Target, the NIF system FeS cluster assembly NifU C-terminal domain-containing protein: MEEKINAALADVRQVLARDGGDIELVEVTGDNIARVRLMGHCAGCPGARMTLKGIVEQILQEAVPEIKGVEAVD

Starting antibody Fv, with VH and VL each numbered sequentially: VH: EVQLLESGGGLVQPGGSLRLSCAASGFTDFVLFMSWVRQAPGKGLEWVSSILVISGSTYYADSVKGRFTISRDNSKNTLYLQMNSLRAEDTAVYYCARSSLDVDSGGKILYVWGQGTTVTVSS VL: QAVLTQPASLSASPGASASLTCTLRSGFNVGNYRIYWYQQKPGSPPQYLLRYYSDSDKQQGSGVPSRFSGSKDASANAGILLISGLQSEDEADYYCMIAQSKKRVFGGGTKLTVL

Predicted starting complex, target first:
């Protein structure tokens, strides 16, 4: 599961890198929530974090259907 | 109101090529995937190809991989399908479909389909 | 490779309910998938109805009446589209779909006849 999630996150990293940002998988919870850390420019904007969380969630769910959601951690 | 309009269908001989276009009108907040889905006469829906708009990554059904190429024109928000080495089994109505994120709803996804364009591959 | 199987046809009376099944191939657990449902009327493109993962993770399509609902039957390994209070305009083809590895798989479709 984590291997597939990291492969799906590569698409997200490509876009984030354009703005000096990055994303990493921290863990997958027992109830299939992917916990991710947003880094760089994108980490500090609450509205942008909400939009990015939604985008990442849909990308992950299209790749790994078992994932119920995405949470950003600090 | 978001609308998708396909064009470029027609009659072509086996081994020929066609390029389909899908133009979008209306605004949505974030386009996630754009896809081609086809339907042969009297048959069900078959996914053909998708592009993940944010990265440009492309995905294909095994039945078309190596023959079809999905692409997108960034400046016109237009989706394309280049179809090469066409066969009779490629005869279908080709639909453009789009998923987008409605940021105001906290993640509700909007799914929109075009009206379709007909491709007939026949001797 | 995931495969979705739907019965080819189903008939029901106006005012009754129809339960349309979408069975996932053995080796794949329906509990792990979002099941998407689409309606297609003759001569028209498909239209999104709803998606269902669980009662806390589902989405109704815009303008889709509440008499359309999704569920799962774990014992049958199937997604379910329930249409209650059937109306003549519900006569259509219905497709289920799942996404896996950024690919999409459609079921073969069910023709619903309202008599």
């Amino acid at each position: 599961m984590e291997e597939k999630i990291n492969a799906a996150l590569a698409d997200v990293r490509q876009v984030l890198a354009r703005d000096g940002g990055d994303i990493e998988l921290v863990e997958v919870t027992g109830d299939n929530i992917a916990r991710v850390r947003l880094m760089g420019h994108c980490a500090g904007c609450p509205g942008a974090r909400m939009t990015l969380k939604g985008i990442v969630e849909q990308i992950l769910q299209e790749a790994v259907p078992e994932i119920k959601g995405v949470e950003a951690v600090d | 109101e978001v609308q998708l309009l396909e064009s470029g269908g027609g009659l072509v001989q086996p081994g020929g090529s066609l390029r389909l276009s899908c133009a979008a009108s209306g605004f949505t907040d974030f386009v996630l995937f754009m896809s081609w889905v086809r339907q042969a006469p009297g048959k069900g829906l078959e996914w053909v190809s998708s592009i993940l708009v944010i990265s440009g990554s492309t995905y294909y059904a095994d039945s078309v991989k190596g023959r079809f190429t999905i692409s997108r024109d960034n400046s016109k928000n237009t989706l394309y399908l280049q179809m090469n080495s066409l066969r009779a089994e490629d005869t279908a109505v080709y639909y453009c479909a789009r998923s987008s994120l409605d940021v105001d709803s906290g993640g509700k996804i909007l799914y929109v389909w075009g009206q379709g364009t007909t491709v007939t591959v026949s001797s | 490779q995931a495969v979705l199987t739907q019965p080819a046809s189903l008939s029901a009376s106006p005012g009754a309910s129809a339960s349309l099944t979408c069975t996932l191939r053995s080796g794949f657990n329906v509990g792990n998938y979002r099941i998407y449902w689409y309606q297609q009327k003759p001569g028209s493109p498909p239209q999104y109805l709803l998606r269902y993962y669980s009662d806390s993770d589902k989405q109704q399509g815009s303008g889709v009446p509440s008499r359309f609902s999704g569920s799962k039957d774990a014992s049958a390994n199937a997604g379910i589209l329930l249409i209650s209070g059937l109306q003549s305009e519900d006569e259509a083809d219905y497709y289920c779909m799942i996404a896996q590895s950024k690919k999409r798989v459609f079921g073969g479709g069910t023709k619903l006849t309202v008599l």

All structures and binding effects described here are computed, not measured.

## Trial 1

Q: VH Phe33 rests against target Glu62, and VH Ser55 hydrogen-bonds to target Asp11. What would you expect VH Phe33Trp + VH Ser55Glu to do to binding strength, if anything?

A: Weaken it, by prediction, so the starting design remains the incumbent, the best so far. The variant has no reliable bound structure. Glutamate may be repelled by target Asp11, and tryptophan may crowd its site.

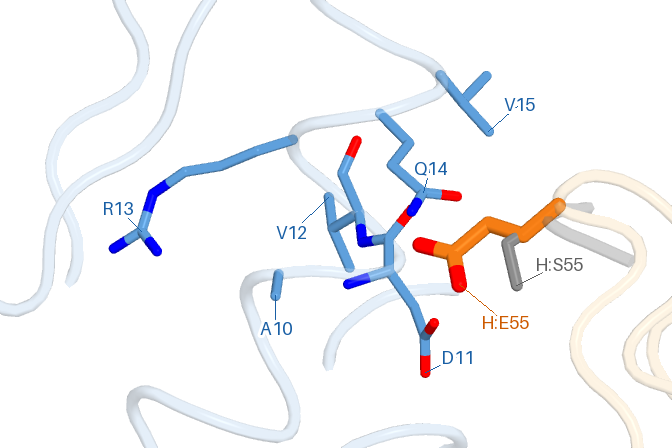
VH Ser55Glu near target Asp11, with the old side chain gray, the new one orange and target residues blue. Dashes in these pictures mark polar contacts in a single prediction; only those that persist from model to model count as bonds in the text.

## Trial 2

Q: VH Gly107 has no steady target contact, while VL Ser101 shares a backbone hydrogen bond with target Ala63. Is VH Gly107Glu + VL Ser101Arg expected to increase affinity?

A: No; a decrease is expected. The binder's placement is too uncertain to show whether either new charge is responsible.

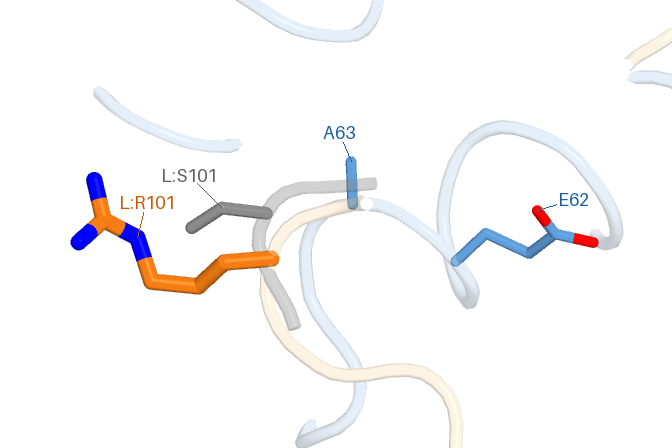
VL Ser101Arg beside target Glu62 and Ala63.

## Trial 3

Q: VH Ser55 hydrogen-bonds to target Asp11, and VH Val103 touches target Thr51. VL Arg34 lies against target Gln61 and bonds to the backbone of target Ile67. Is VH Ser55Tyr + VH Val103Lys + VL Arg34Ser worse at binding than the incumbent?

A: Yes, it is predicted to be worse. No dependable complex emerges, but tyrosine may be too bulky to replace a small hydrogen-bond donor, and serine lacks arginine's reach.

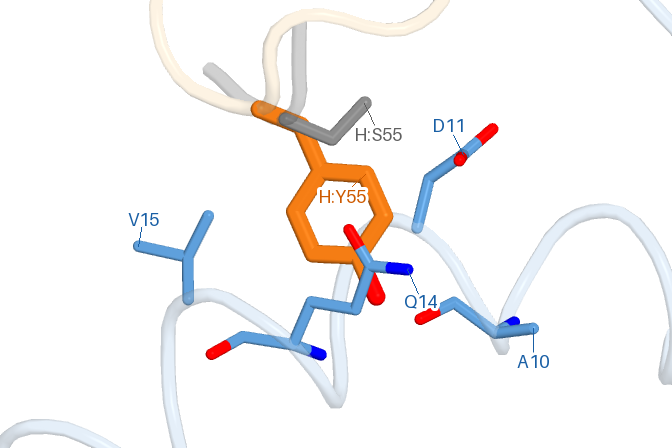
VH Ser55Tyr near target Asp11, Gln14 and Val15.

## Trial 4

Q: VH Ile109 contacts target Gln58, and VL Arg34 spans target Gln61 and Ile67. Would VH Ile109Leu + VL Arg34Thr make the binder better?

A: Probably not; it looks worse in the prediction. The new contacts are uncertain. Threonine is probably too short for arginine's hydrogen bond, though leucine's different branching could also matter.

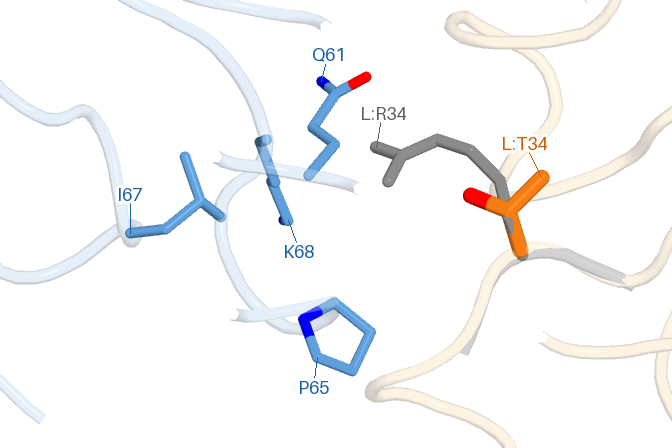
VL Arg34Thr near target Gln61 and Ile67.

## Trial 5

Q: VH Gly107 lacks a steady partner, VL Arg51 in the framework hydrogen-bonds to target Gln58, and VL Tyr53 leans on target Lys68. True or false: VH Gly107Ser + VL Arg51Ser + VL Tyr53Gln would outperform the incumbent.

A: False, it is predicted to underperform. Its binding geometry is unresolved, but giving up both a long hydrogen-bond donor and an aromatic surface could be costly.

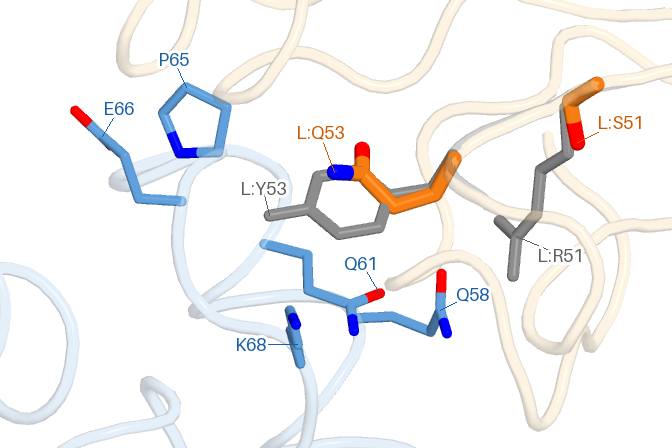
VL Arg51Ser + VL Tyr53Gln near target Gln58 and Lys68.

## Trial 6

Q: VL Arg34 meets target Gln61 and Ile67, VL Ala99 touches target Glu62, and VL Ser101 bonds to the backbone of target Ala63. How would you expect VL Arg34Gln + VL Ala99Lys + VL Ser101Asp to affect binding, if at all?

A: It is expected to weaken, and no trustworthy structure results. Lysine might complement target Glu62 in charge yet overfill an alanine's space, while aspartate brings a like charge nearby.

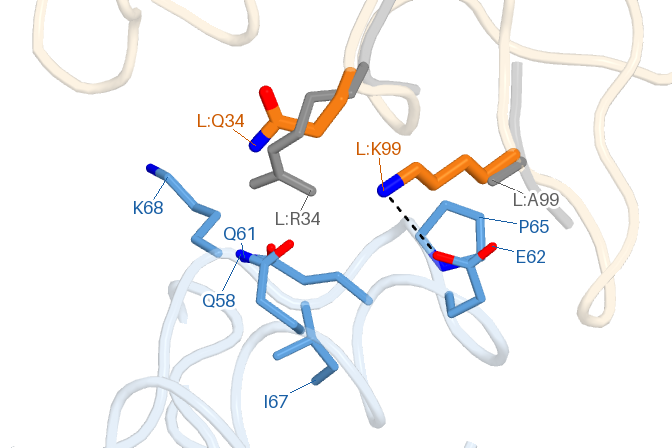
VL Arg34Gln + VL Ala99Lys near target Gln61, Glu62 and Ile67.

## Trial 7

Q: Neither VH Val31 nor VH Gly107 steadily touches the target, and VL Ser101 pairs backbones with target Ala63. Is VH Val31Pro + VH Gly107Leu + VL Ser101Asn expected to increase affinity?

A: Yes, an increase is expected, and all three mutations enter the incumbent. VH Leu107 now contacts target Thr51, VH Pro31 still has no steady partner, and VL Asn101 only grazes target Glu62 and Ala63. Leucine may add nonpolar packing and proline may stiffen CDR-H1, but their contributions cannot be separated.

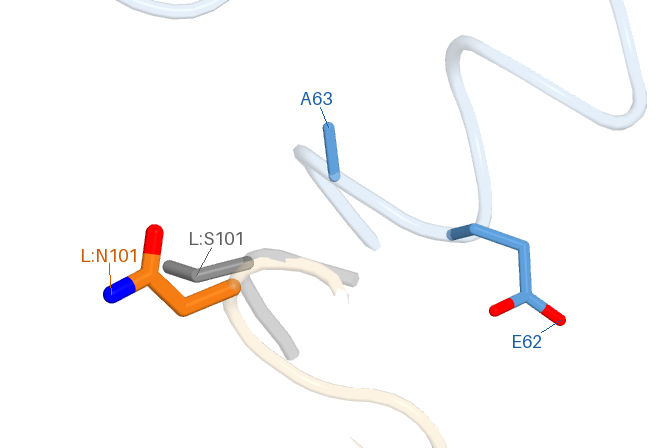
VL Ser101Asn beside target Glu62 and Ala63.

## Trial 8

Q: VH Ser57 hydrogen-bonds to target Asp11, and VL Tyr33 rests on target Pro65. VL Arg34 now bonds to target Gln61 and the backbone of target Pro65 and Ile67. Is VH Ser57Gly + VL Tyr33Ser + VL Arg34Tyr worse at binding than the incumbent?

A: Yes, it is predicted to be far worse. The binder cannot be placed reliably, perhaps because two hydrogen-bonding side chains and the ring against proline are replaced at once.

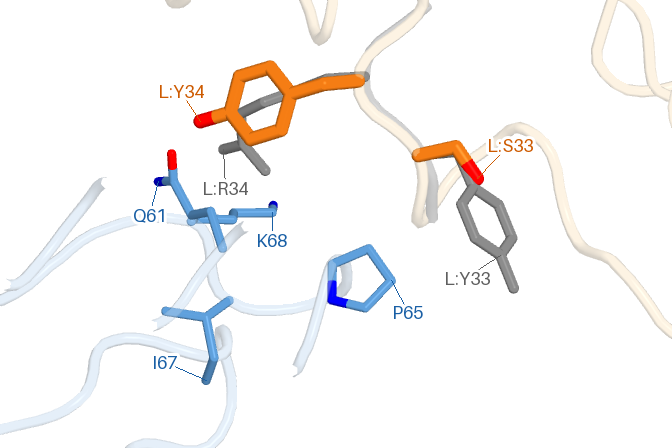
VL Tyr33Ser + VL Arg34Tyr near target Gln61, Pro65 and Ile67.

## Trial 9

Q: VH Ser105 has no regular target partner, and VH Ile109 sits against target Gln58. Would VH Ser105Gln + VH Ile109Pro make the binder better?

A: Probably not; it is modelled as worse. VH Gln105 finds no steady contact, and VH Pro109 only brushes target Gln58. VL Lys102 gains target Ala8, but VH Leu101 leaves target Gly54 and VL Arg34 loses both bonds to the target backbone. Proline may reshape CDR-H3 and disturb its neighbours.

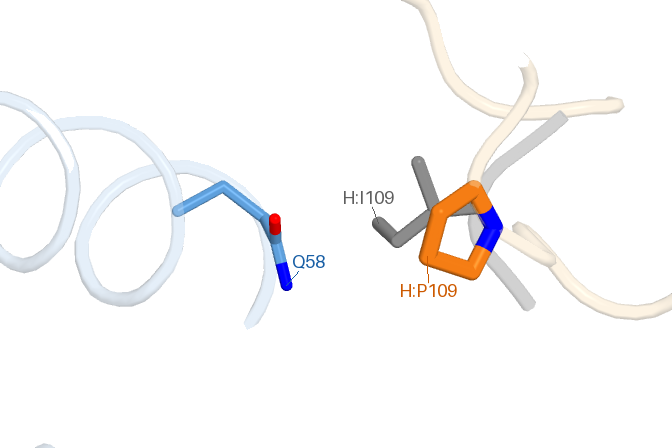
VH Ile109Pro beside target Gln58.

## Trial 10

Q: VH Ile54 packs against target Val15 and Ile59, and VL Tyr53 against target Lys68. True or false: VH Ile54Gln + VL Tyr53His would outperform the incumbent.

A: False, it is expected to underperform. VH Gln54 merely skims target Gln14, as VL His53 does target Gln61. The binder shifts, and CDR-H1 gains target Arg18 but loses contacts with target Ile55, Gln58 and Glu62. Polar glutamine probably suits the hydrophobic patch poorly, though histidine may share the blame.

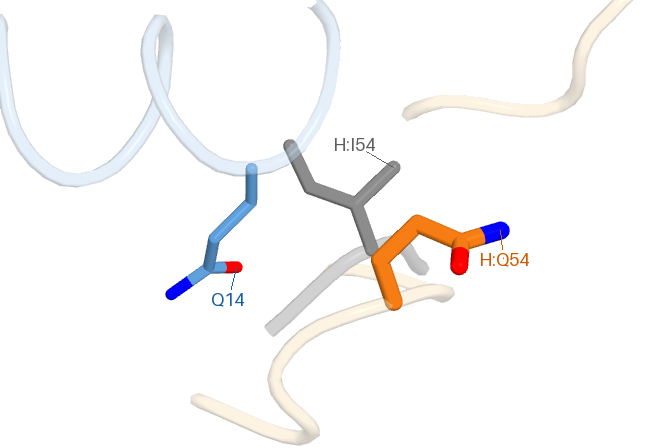
VH Ile54Gln beside target Gln14.

## Trial 11

Q: VH Leu52 touches target Asp11 and Ile59, and VH Ser57 hydrogen-bonds to that same aspartate. What would you expect VH Leu52Asn + VH Ser57Gly to do to binding, if anything?

A: Weaken it greatly, by prediction. No credible complex is available, but CDR-H2 plausibly loses both nonpolar packing and a polar anchor.

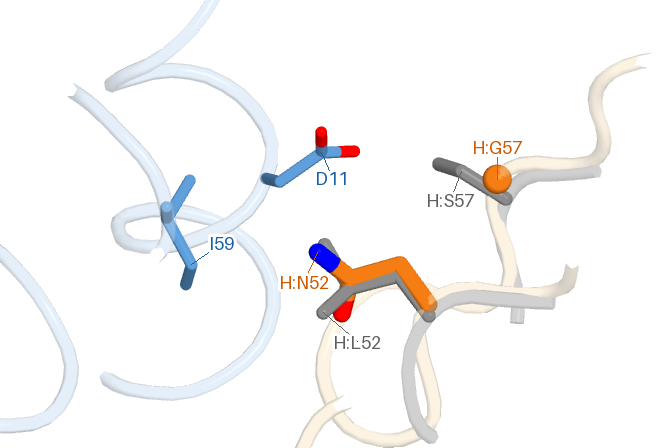
VH Leu52Asn + VH Ser57Gly near target Asp11 and Ile59.

## Trial 12

Q: VH Ile109 contacts target Gln58. VL Lys102 touches target Ala63 and shares a backbone hydrogen bond with target Glu62. Is VH Ile109Pro + VL Lys102Phe expected to increase affinity?

A: Yes, a large increase is expected, and both mutations are carried forward. VL Phe102 keeps the backbone bond and nestles against target Ala8, Ile59, Glu62 and Ala63. VH Pro109 hardly reaches target Gln58, while VH Leu101 moves there from target Gly54.

An aromatic ring probably covers this largely nonpolar patch better than charged lysine does. The same proline appears in the loss in trial 9, which points toward phenylalanine as the source of the gain, although neither is tested alone.

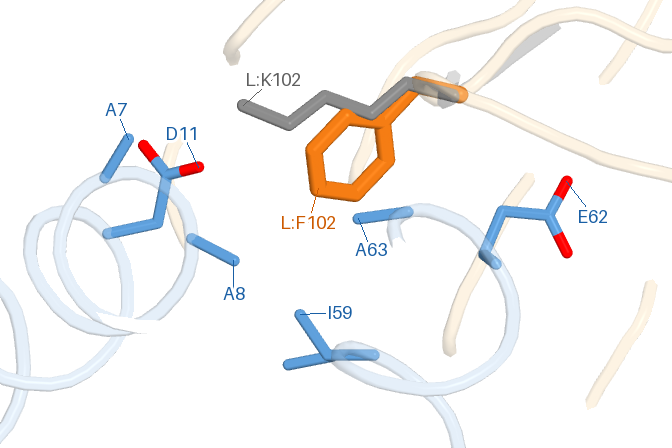
VL Lys102Phe among target Ala8, Ile59, Glu62 and Ala63.

## Trial 13

Q: VH Ser57 hydrogen-bonds to target Asp11, and VL Ala99 abuts target Glu62. Is VH Ser57Lys + VL Ala99Ser worse at binding than the incumbent?

A: Yes, it is computed to be much worse. VL Ser99 adds a hydrogen bond to target Glu62, and VL Tyr53 one to the backbone of target Glu66, but VH Lys57 scarcely meets target Asp11. An opposite charge may be no substitute for a well-placed hydroxyl, and extra hydrogen bonds need not compensate.

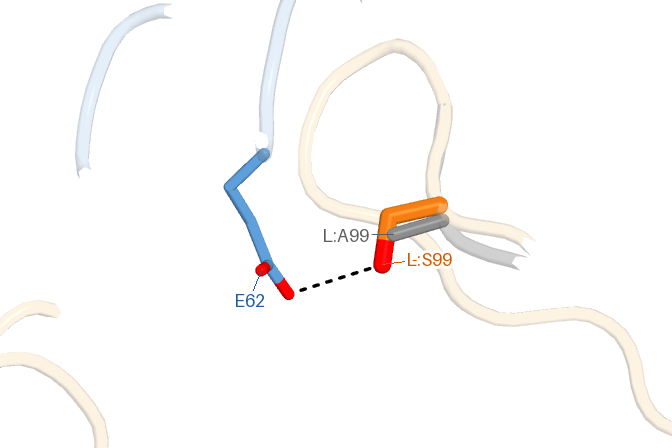
VL Ala99Ser beside target Glu62.

## Trial 14

Q: VH Tyr59 grazes target Asp11, VL Asn32 contacts target Glu66, and VL Asn101 now pairs backbones with target Ala63. Would VH Tyr59Trp + VL Asn32Gly + VL Asn101Phe improve the binder?

A: Probably not; the prediction is worse. VL Phe101 keeps the backbone bond and reaches target Lys4, while VH Trp59 remains marginal. VL Gly32 only brushes target Pro65 and Glu66, although VL Tyr53 picks up the latter. Glycine's lost packing and added flexibility may outweigh the gains.

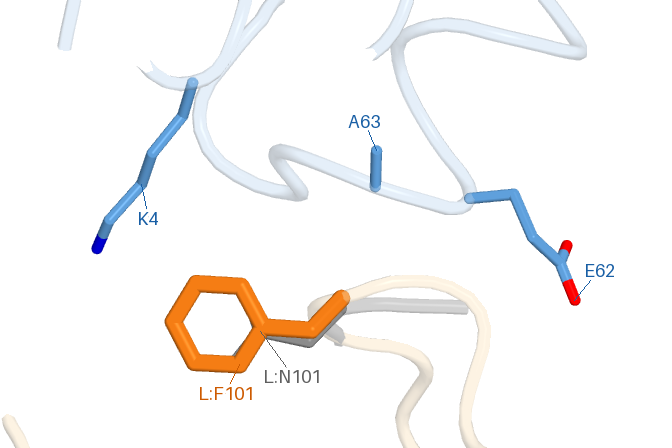
VL Asn101Phe near target Lys4, Glu62 and Ala63.

## Trial 15

Q: VH Tyr111 lightly touches target Gln58, and VL Arg34 lies along target Gln61. True or false: VH Tyr111Phe + VL Arg34Gln would outperform the incumbent.

A: False, it is predicted to underperform. VH Phe111 has no steady contact, and VL Gln34 only skims target Gln61, Pro65 and Ile67. Arginine's length or charge seems useful here, though the missing tyrosine hydroxyl could contribute.

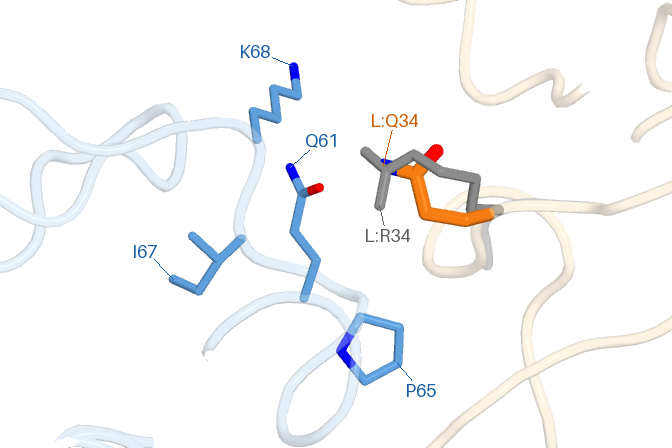
VL Arg34Gln near target Gln61, Pro65 and Ile67.

## Trial 16

Q: VH Ser57 bonds to target Asp11, and VL Phe102 covers target Ala8, Ile59, Glu62 and Ala63. What effect on binding, if any, would you expect from VH Ser57Tyr + VL Phe102Trp?

A: A large weakening is predicted. VH Tyr57 trades the hydrogen bond for contact with target Ala7, and VL Trp102 loses target Ala8. The binder moves, making some new contacts but pulling VH Leu32 off target Ile55 and Gln58. Either larger ring may prevent the earlier fit.

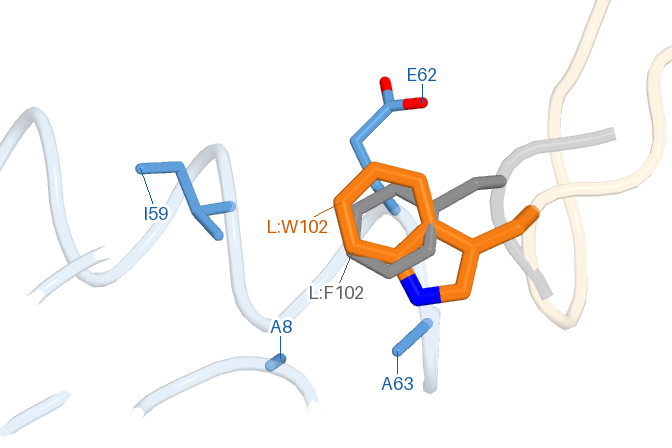
VL Phe102Trp among target Ala8, Ile59, Glu62 and Ala63.

## Trial 17

Q: VH Ser105 and VH Leu110 lack steady target contacts, and VL Asn101 bonds through its backbone to target Ala63. Is VH Ser105Arg + VH Leu110Arg + VL Asn101Ser expected to increase affinity?

A: No; little change is expected, and the incumbent stays. Neither arginine engages the target, VL Ser101 pairs backbones with target Glu62 and Ala63, and VH Leu32 loses target Ile55. The changes may be tolerated because none of these positions binds through its side chain.

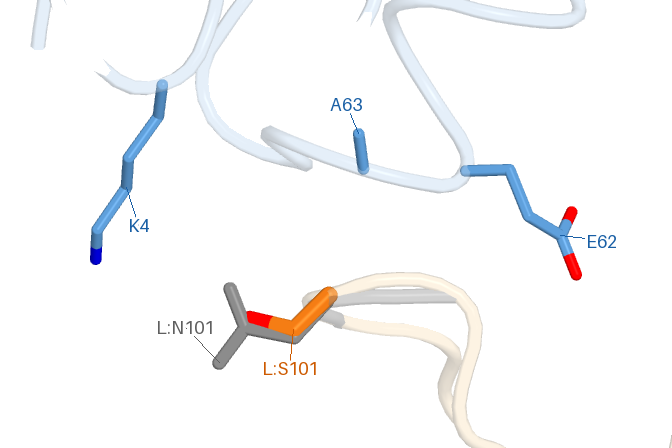
VL Asn101Ser near target Lys4, Glu62 and Ala63.

## Trial 18

Q: VH Ser57 hydrogen-bonds to target Asp11, while VL Phe102 sits among target Ala8, Ile59, Glu62 and Ala63. Is VH Ser57Pro + VL Phe102Lys worse at binding than the incumbent?

A: Yes, it is predicted to be far worse. Its contacts cannot be assigned with confidence, but proline cannot donate a hydrogen bond, and restoring lysine presumably forfeits the aromatic packing.

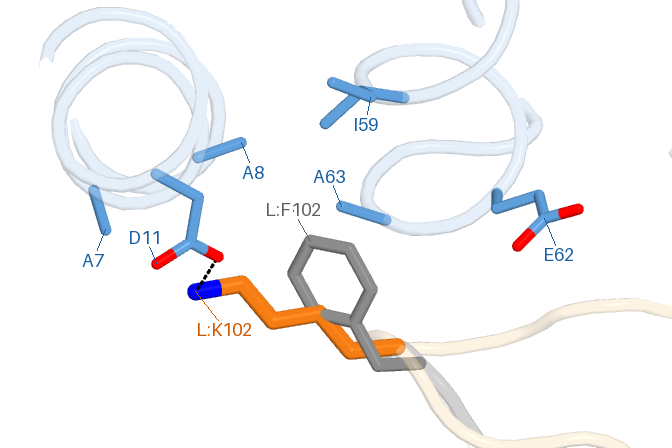
VL Phe102Lys among target Ala8, Ile59, Glu62 and Ala63.

## What the predictions favor

The best design comes from trial 12 and carries VH Val31Pro + VH Gly107Leu + VH Ile109Pro + VL Ser101Asn + VL Lys102Phe. It is predicted to bind far better than the start, with moderate confidence in the modelled interface.

Its sequence: VH: EVQLLESGGGLVQPGGSLRLSCAASGFTDFPLFMSWVRQAPGKGLEWVSSILVISGSTYYADSVKGRFTISRDNSKNTLYLQMNSLRAEDTAVYYCARSSLDVDSGLKPLYVWGQGTTVTVSS VL: QAVLTQPASLSASPGASASLTCTLRSGFNVGNYRIYWYQQKPGSPPQYLLRYYSDSDKQQGSGVPSRFSGSKDASANAGILLISGLQSEDEADYYCMIAQNFKRVFGGGTKLTVL

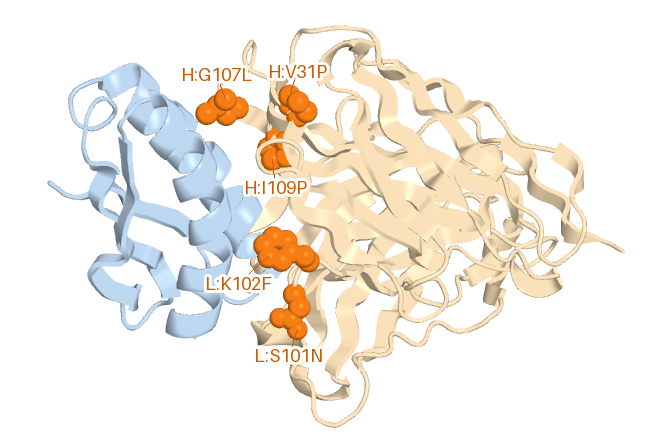
The final complex, with the target pale blue, the binder pale orange and side chains that differ from the start as orange spheres.

The predictions favor small hydrogen-bond donors at target Asp11, supplied by VH Ser55 and VH Ser57. Every replacement of VH Ser57 accompanies a large predicted loss, though always alongside other mutations.

They also favor well-fitted nonpolar side chains on the target's helices: VL Phe102 on target Ala8, Ile59 and Ala63, VH Leu52 on target Ile59, and VH Ile54 on target Val15 and Ile59. VH Phe30, Leu32 and Leu101 surround target Ile55, and VH Leu107 extends the packing to target Thr51.

Target Glu62 takes a salt bridge from VL Arg104 and contacts from VH Phe33 and the small VL Ala99. Nearby, the predictions favor the long VL Arg34 at target Gln61, VL Asn32 at target Glu66, and the rings of VL Tyr33 and Tyr53 at target Pro65 and Lys68. VL position 101 binds through its backbone and appears to accept serine or asparagine.

As far as combined mutations can show, the changes to avoid are enlarging or removing the two VH serines, making VH position 52 or 54 polar, replacing VL Arg34, and exchanging VL Phe102 for a charged or larger side chain.